# Editing a nanobody against a Nudix hydrolase domain protein

The nanobody covered a surface where a helix bearing two glutamates met loops of mixed hydrophobic and charged residues, with an arginine on a nearby strand. This surface belonged to a Nudix hydrolase domain-containing protein from Nitrobacteraceae. All structures were computer-generated, and effects on binding were predicted from them, not measured.

Target sequence: MKYKQFAALPFRVEASELSILLITTRRKRRWSVPKGSPMLCKRPHRVAAIEAYEEAGLRGKIGRQALGRFKHSKRKGKRRILCEVALYPLQVKKQHGRFPERGQRKLIWLPASQAARRVHRGKLRRLIESFARVHAKRH

Starting nanobody: QVQLQESGGGLVQAGGSLRLSCAASGNIFSLLAMGWYRQAPGKEREFVAAIFFYGSTKYADSVKGRFTISRDNAKNTVYLQMNSLKPEDTAVYYCASYNERYWGQGTQVTVSS

Numbering runs sequentially along each chain, not by an antibody scheme. At the start, the binder's CDR1 lay against target Y53 and the R98–P100 loop, while CDR2 met target Y53, R59 and H96. CDR3 spanned the target's M39–K42 loop and I50–E54 helical stretch and reached target E101. Framework residues Y37, F47 and W103 also touched the target's M39–K42 loop. Each variant was made from, and compared with, the best design so far, called the parent sequence.

Variant 1. The L31->I/R101->K variant was predicted to associate with the target far less readily than the parent sequence. Binder L31 had rested on target R98, F99 and P100 and made a backbone hydrogen bond to target Y53, while binder R101 had paired with target E51 and E101. The variant could not be placed reliably, leaving the cost of these conservative edits unexplained.

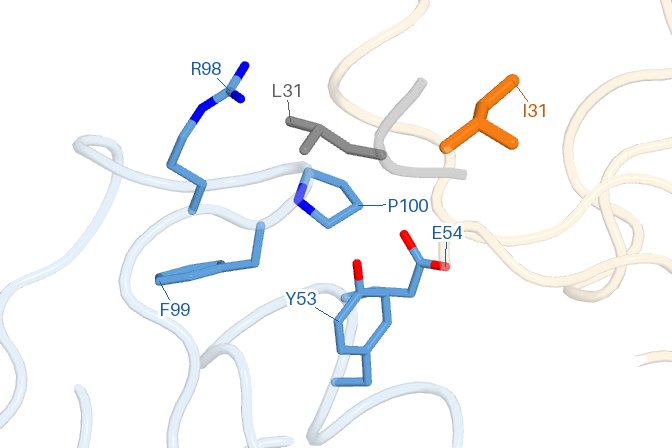
L31->I overlaid on the parent's pose near target Y53, R98, F99 and P100, with the old side chain gray, the new one orange and target residues blue. In every panel, a dashed line is a polar contact in that particular model; a bond that most other predictions lack is treated as absent in the text.

Variant 2. Y54->W/N99->S appeared highly beneficial to predicted binding, and both edits were carried forward. In CDR2, tryptophan lay against target R59 as tyrosine had. In CDR3, serine kept asparagine's contact with target E54 and added a hydrogen bond to it. Binder R101 gained a salt bridge to the same glutamate, although binder E100 lost its hydrogen bond to the target's C41 backbone. The shorter serine may have let the loop settle around the acid, but neither edit was tested alone.

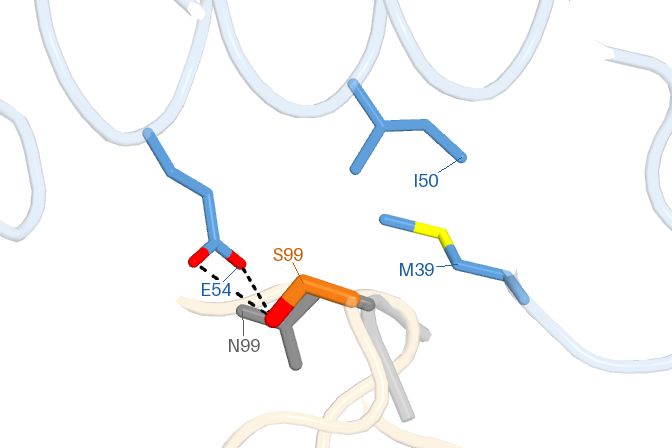
N99->S beside target M39, I50 and E54.

Variant 3. Introducing L31->M/S99->Y sharply decreased the binder's predicted affinity. Binder L31 had covered the target's R98–P100 loop, and binder S99 had hydrogen-bonded to target E54. No dependable pose emerged, so crowding by the much larger tyrosine was only a possible explanation.

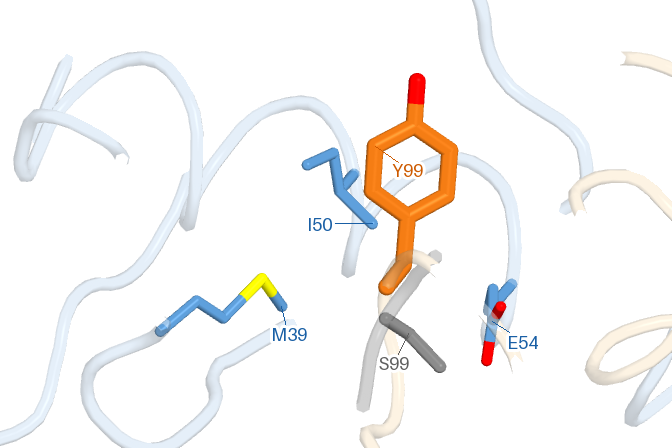
S99->Y overlaid on the parent's pose near target M39, I50 and E54.

Variant 4. In the S99->K/E100->V variant, modelled binding was greatly diminished, and its placement was uncertain. Binder E100 had touched target M39 and L40, hydrogen-bonded to the L40 backbone and formed a salt bridge with target K42. Valine could supply neither polar interaction, while lysine removed the serine that had bonded to target E54.

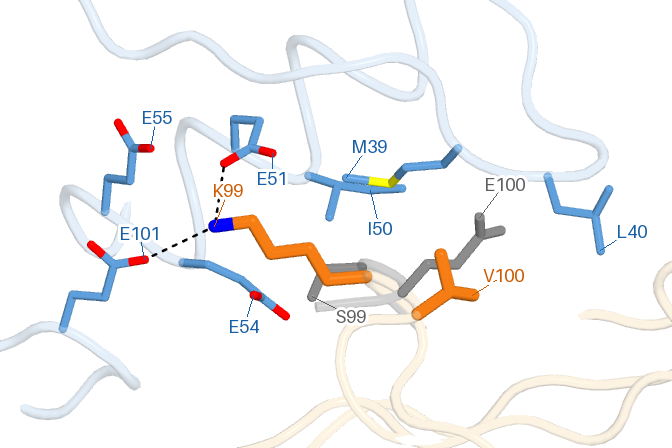
S99->K/E100->V among target M39, L40, I50, E51 and E54.

Variant 5. Applied to this binder, L32->I/S99->D was predicted to be very detrimental to binding. Binder L32, in CDR1, had leaned on target P100. The new contacts could not be established, but aspartate at binder position 99 would plausibly have been repelled by target E54, the serine's former partner.

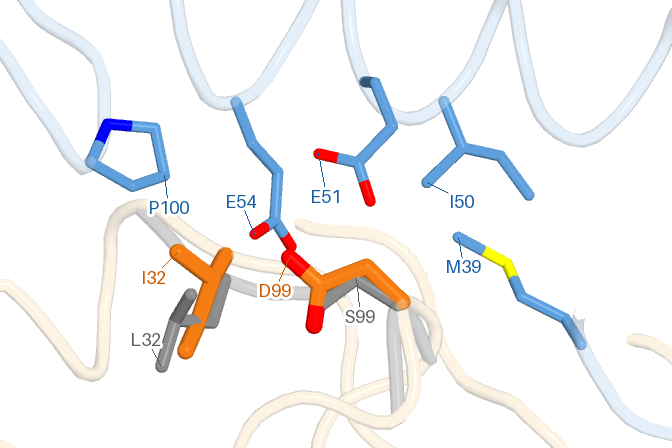
L32->I/S99->D superimposed on the parent's pose, with target M39, E51, E54 and P100.

Variant 6. Judged against the parent sequence, the I28->L/R101->Q variant's computed hold on the target was far looser. Binder I28, in CDR1, had touched target P100, and binder R101 had bridged target E51, E54 and E101. Removing the positive charge from that acidic cluster was a likely cause, though no trustworthy pose was available to support it.

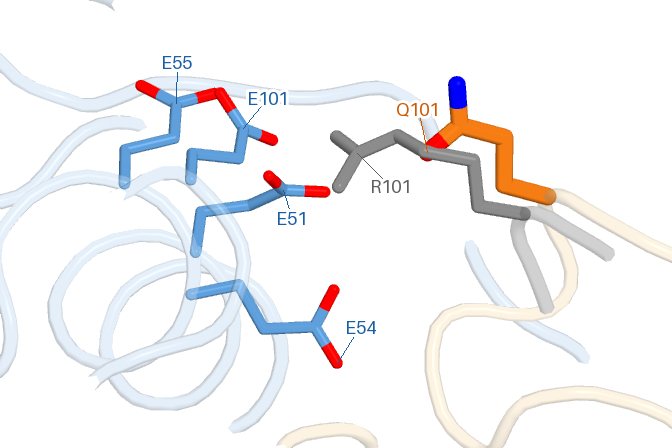
R101->Q with target E51, E54, E55 and E101.

Variant 7. The S99->T/E100->G variant was expected to associate much less readily than the parent sequence. Threonine touched target M39 and E54 but lacked serine's hydrogen bond. Glycine kept none of glutamate's contacts with target M39, L40 and K42. A new contact between binder W54 and target Y53 apparently could not offset these losses.

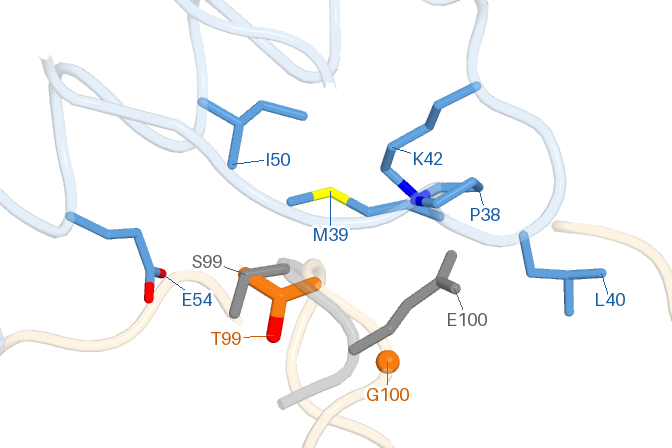
S99->T/E100->G near target M39, L40, K42 and E54.

Variant 8. Y98->M/S99->I appeared strongly detrimental to modelled binding. Binder Y98, in CDR3, had lain against target K42 and I50, with a backbone hydrogen bond to K42. The edits removed its ring and the neighbouring serine's hydroxyl. Either loss could have mattered, but the variant's position was too uncertain to tell.

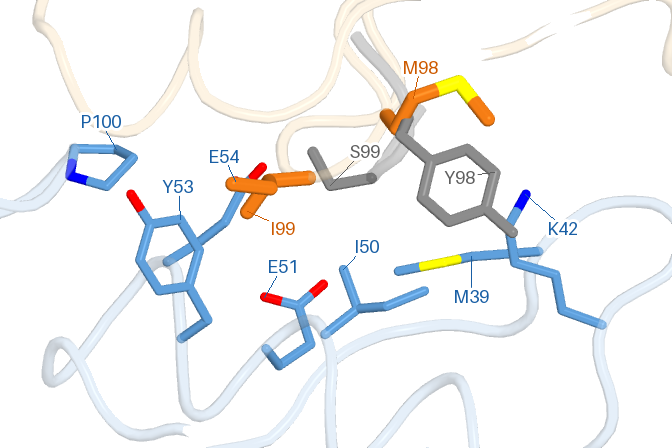
Y98->M/S99->I laid onto the parent's pose beside target M39, K42, I50 and E54.

Variant 9. Introducing W54->M/Y98->H greatly decreased computed affinity. Binder W54 had met target R59, and binder Y98 had met target K42 and I50. Broad rings often pack well along arginine and lysine side chains, so the smaller replacements may have offered too little surface, although their contacts remained unresolved.

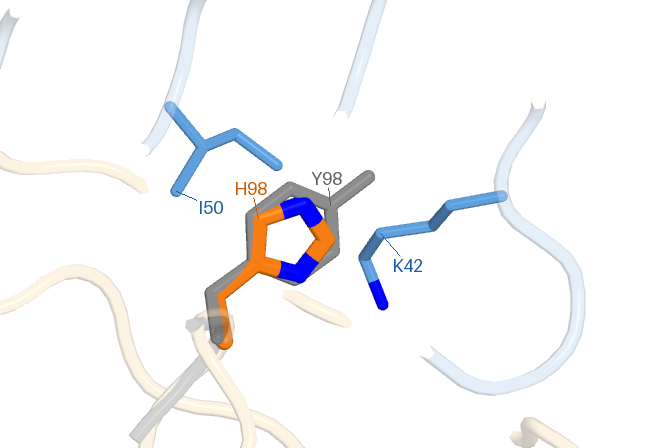
Y98->H with target K42 and I50.

Variant 10. With F53->M/E100->F, predicted binding was severely diminished. In CDR2, methionine kept phenylalanine's contact with target Y53 but lost target H96. Binder F100 still touched target M39 and L40, without glutamate's hydrogen bond or salt bridge, and binder W103 lost contact with target L40. This suggested that hydrophobic packing could not replace the glutamate's polar bonds.

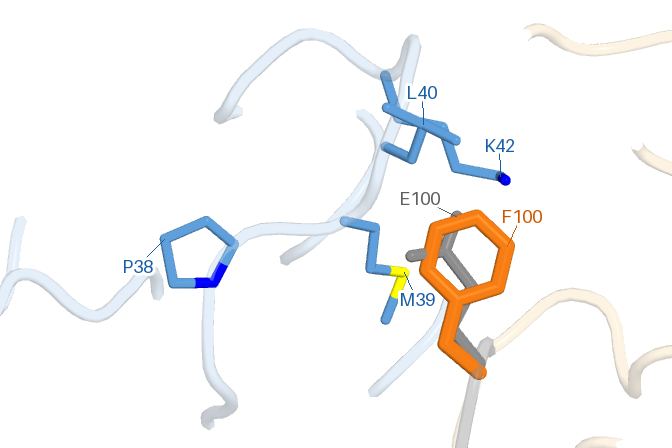
E100->F beside target P38, M39, L40 and K42.

Variant 11. Applied to this binder, F53->P/R101->K was predicted to be highly beneficial for binding, and the variant became the parent sequence. Proline touched target Y53 but not H96, and binder W54 now reached target Y53 too. Lysine retained arginine's salt bridges to target E51, E54 and E101. Proline may have stiffened CDR2 in a useful shape, but the contacts alone did not explain so large a gain. R101->K had also been in variant 1, a reminder that a pair's outcome cannot be assigned to each member.

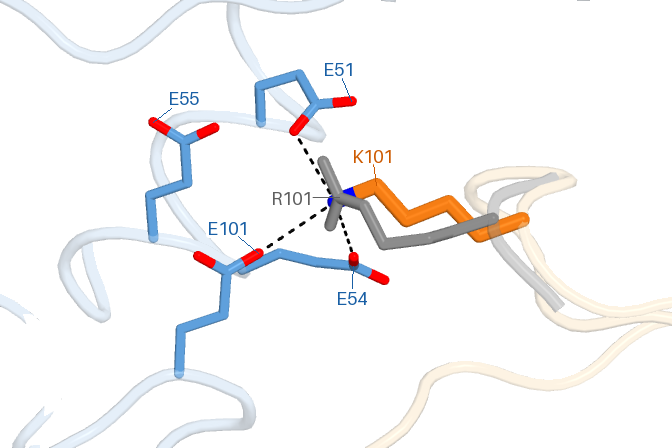
R101->K among target E51, E54, E55 and E101.

Variant 12. Compared with the new parent sequence, the S99->T/E100->H variant's predicted hold was much looser. Threonine touched target M39, I50 and E54, and histidine touched target M39 and L40, but the polar bonds at both positions were gone. Binder Y37 lost its hydrogen bond to target K42, and binder W103 left target L40. Binder K101 lost target E51 and came near the like-charged target R26, so the disturbance seemed to spread beyond the edited sites.

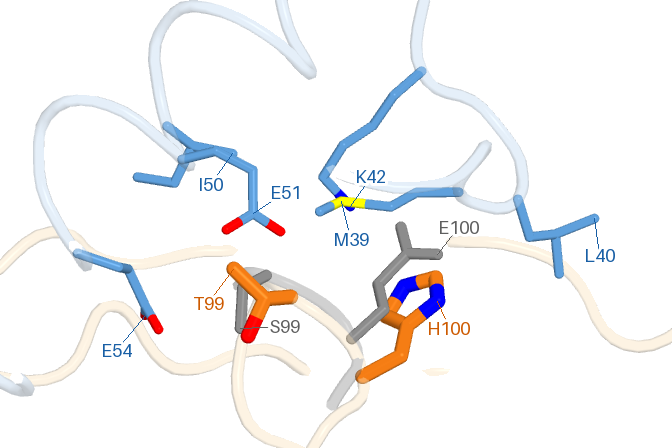
S99->T/E100->H with target M39, L40, K42, I50 and E54.

Variant 13. The L32->E/Y98->T variant was predicted to associate far less readily than the parent sequence and had no reliable placement. Binder L32 had rested on target P100, and binder Y98 on target K42 and I50. A charge facing the nonpolar proline and a small residue replacing the ring could both have weakened that packing.

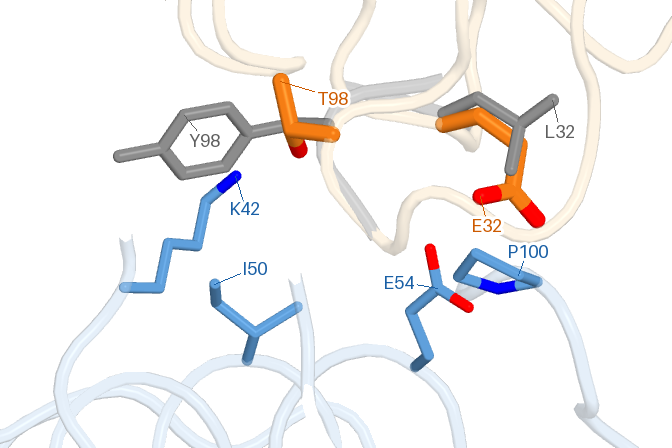
L32->E/Y98->T overlaid on the parent's pose near target K42, I50, E54 and P100.

Variant 14. L32->R/Y98->E appeared very detrimental to computed binding. Charged residues replaced the side chains that had covered target P100, K42 and I50, and no convincing arrangement was found. Glutamate might in principle have paired with target K42, but it was probably a poor neighbour for target I50.

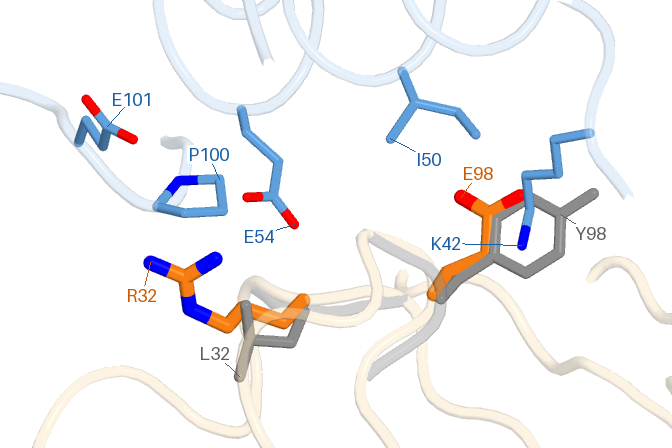
L32->R/Y98->E superimposed on the parent's pose, with target K42, I50, P100 and E101.

Variant 15. Introducing L31->W/Y98->F left predicted affinity essentially unchanged, and the parent sequence was retained. Like leucine, tryptophan covered target R98, F99 and P100, and like tyrosine, phenylalanine met target K42 and I50. The backbone hydrogen bonds to target Y53 and K42 both survived. Binder position 31 thus seemed to have spare room, and the tyrosine hydroxyl seemed dispensable.

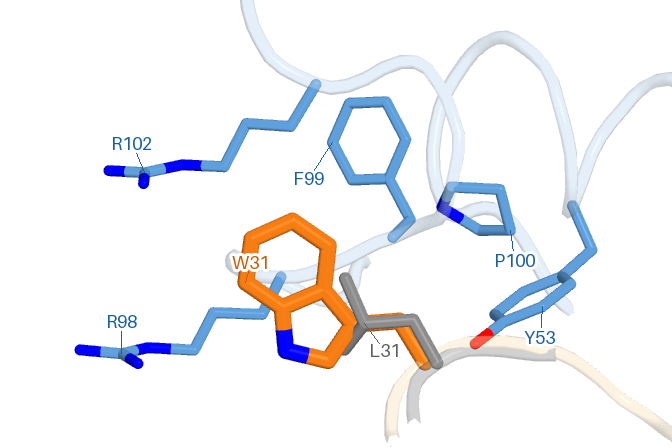
L31->W beside target Y53, R98, F99 and P100.

Variant 16. In the S99->P/E100->N variant, expected binding was greatly diminished. The modelled complex was too uncertain to interpret. However, proline lacked the hydroxyl that had bonded to target E54, and asparagine lacked the charge that had paired with target K42, so either could have contributed.

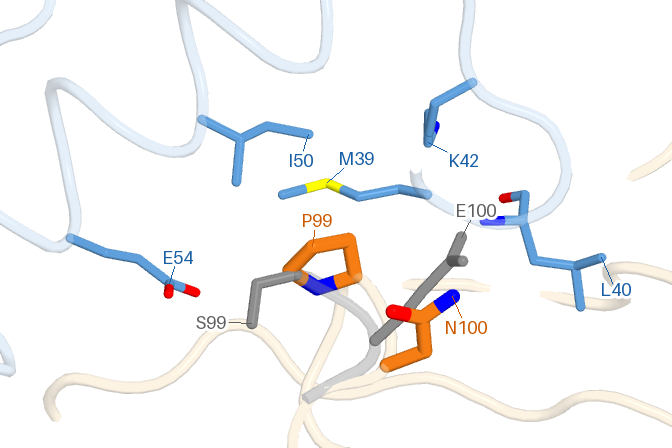
S99->P/E100->N near target M39, L40, K42 and E54.

Variant 17. Applied to this binder, Y98->F/S99->Y was predicted to be strongly detrimental to binding. Whether the contacts with target K42, I50 and E54 survived could not be determined. Because Y98->F had been tolerated in variant 15, suspicion fell on the bulky tyrosine at binder position 99, also present in variant 3.

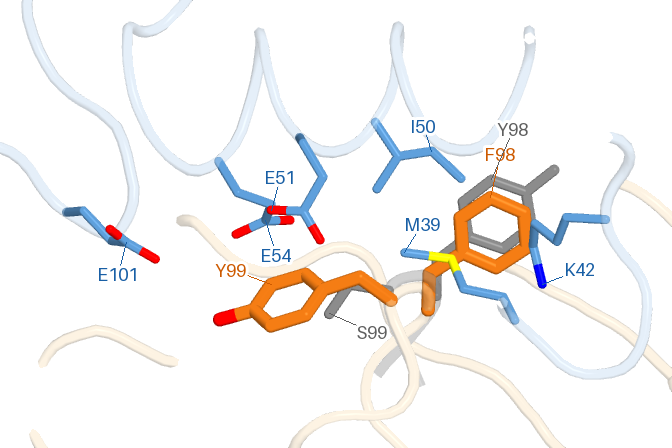
Y98->F/S99->Y among target M39, K42, I50 and E54.

Variant 18. Judged against the parent sequence, the W54->D/S99->H variant's modelled hold was far looser. Aspartate made no lasting contact where tryptophan had covered target Y53 and R59, and binder P53 also lost target Y53. Histidine touched target E54 without hydrogen-bonding, and binder K101 lost its salt bridge to that residue. Both CDR2 and CDR3 seemed to have suffered.

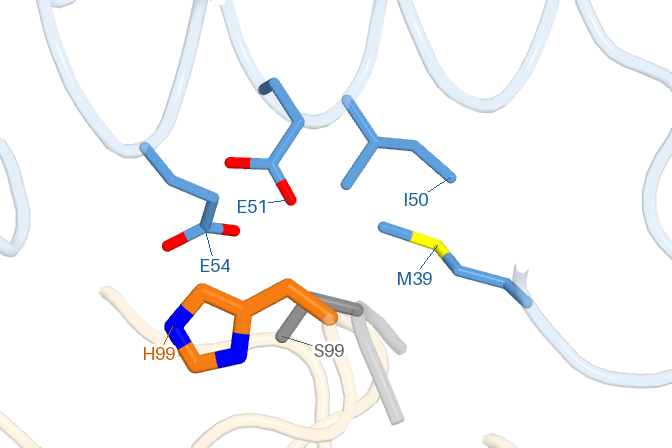
S99->H with target M39, I50, E51 and E54.

The best design overall was variant 11, carrying F53->P/Y54->W/N99->S/R101->K relative to the start. It was predicted to bind far better than the starting nanobody, and its interface was modelled with confidence.

Final nanobody: QVQLQESGGGLVQAGGSLRLSCAASGNIFSLLAMGWYRQAPGKEREFVAAIFPWGSTKYADSVKGRFTISRDNAKNTVYLQMNSLKPEDTAVYYCASYSEKYWGQGTQVTVSS

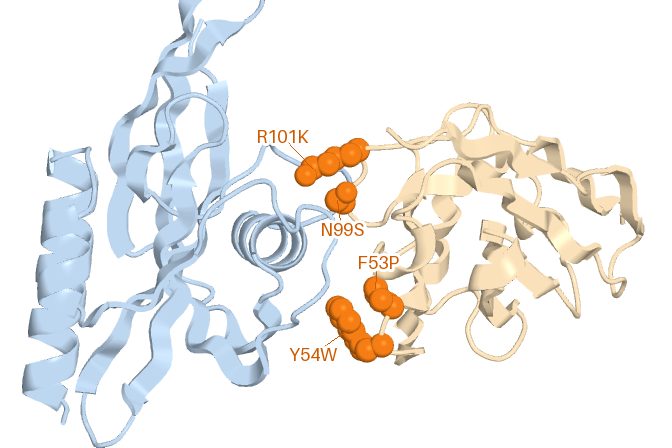
The whole final complex, with the target pale blue, the binder pale orange and the side chains changed by F53->P/Y54->W/N99->S/R101->K as orange spheres.

Against this target, the predictions favored a closely matched CDR3, although paired edits made each single-position preference an inference. Binder position 98 suited tyrosine or phenylalanine against target K42 and I50, and position 99 a small serine hydrogen-bonding to target E54. Binder position 100 suited glutamate, engaging target K42 and the L40 backbone, and position 101 a positive charge among target E51, E54 and E101.

Around that core, the predictions favored hydrophobic packing: leucine or tryptophan at binder position 31 and leucine at 32 against the target's R98–P100 loop, and proline and tryptophan at binder positions 53 and 54 over target Y53 and R59. Framework Y37 and W103 added contacts with target K42 and L40. The edits to avoid, on these predictions, were replacing binder S99 (even with threonine), removing the charge at binder position 100 or 101, giving up the six-membered ring at 98, and putting charges at 32, 54 or 98.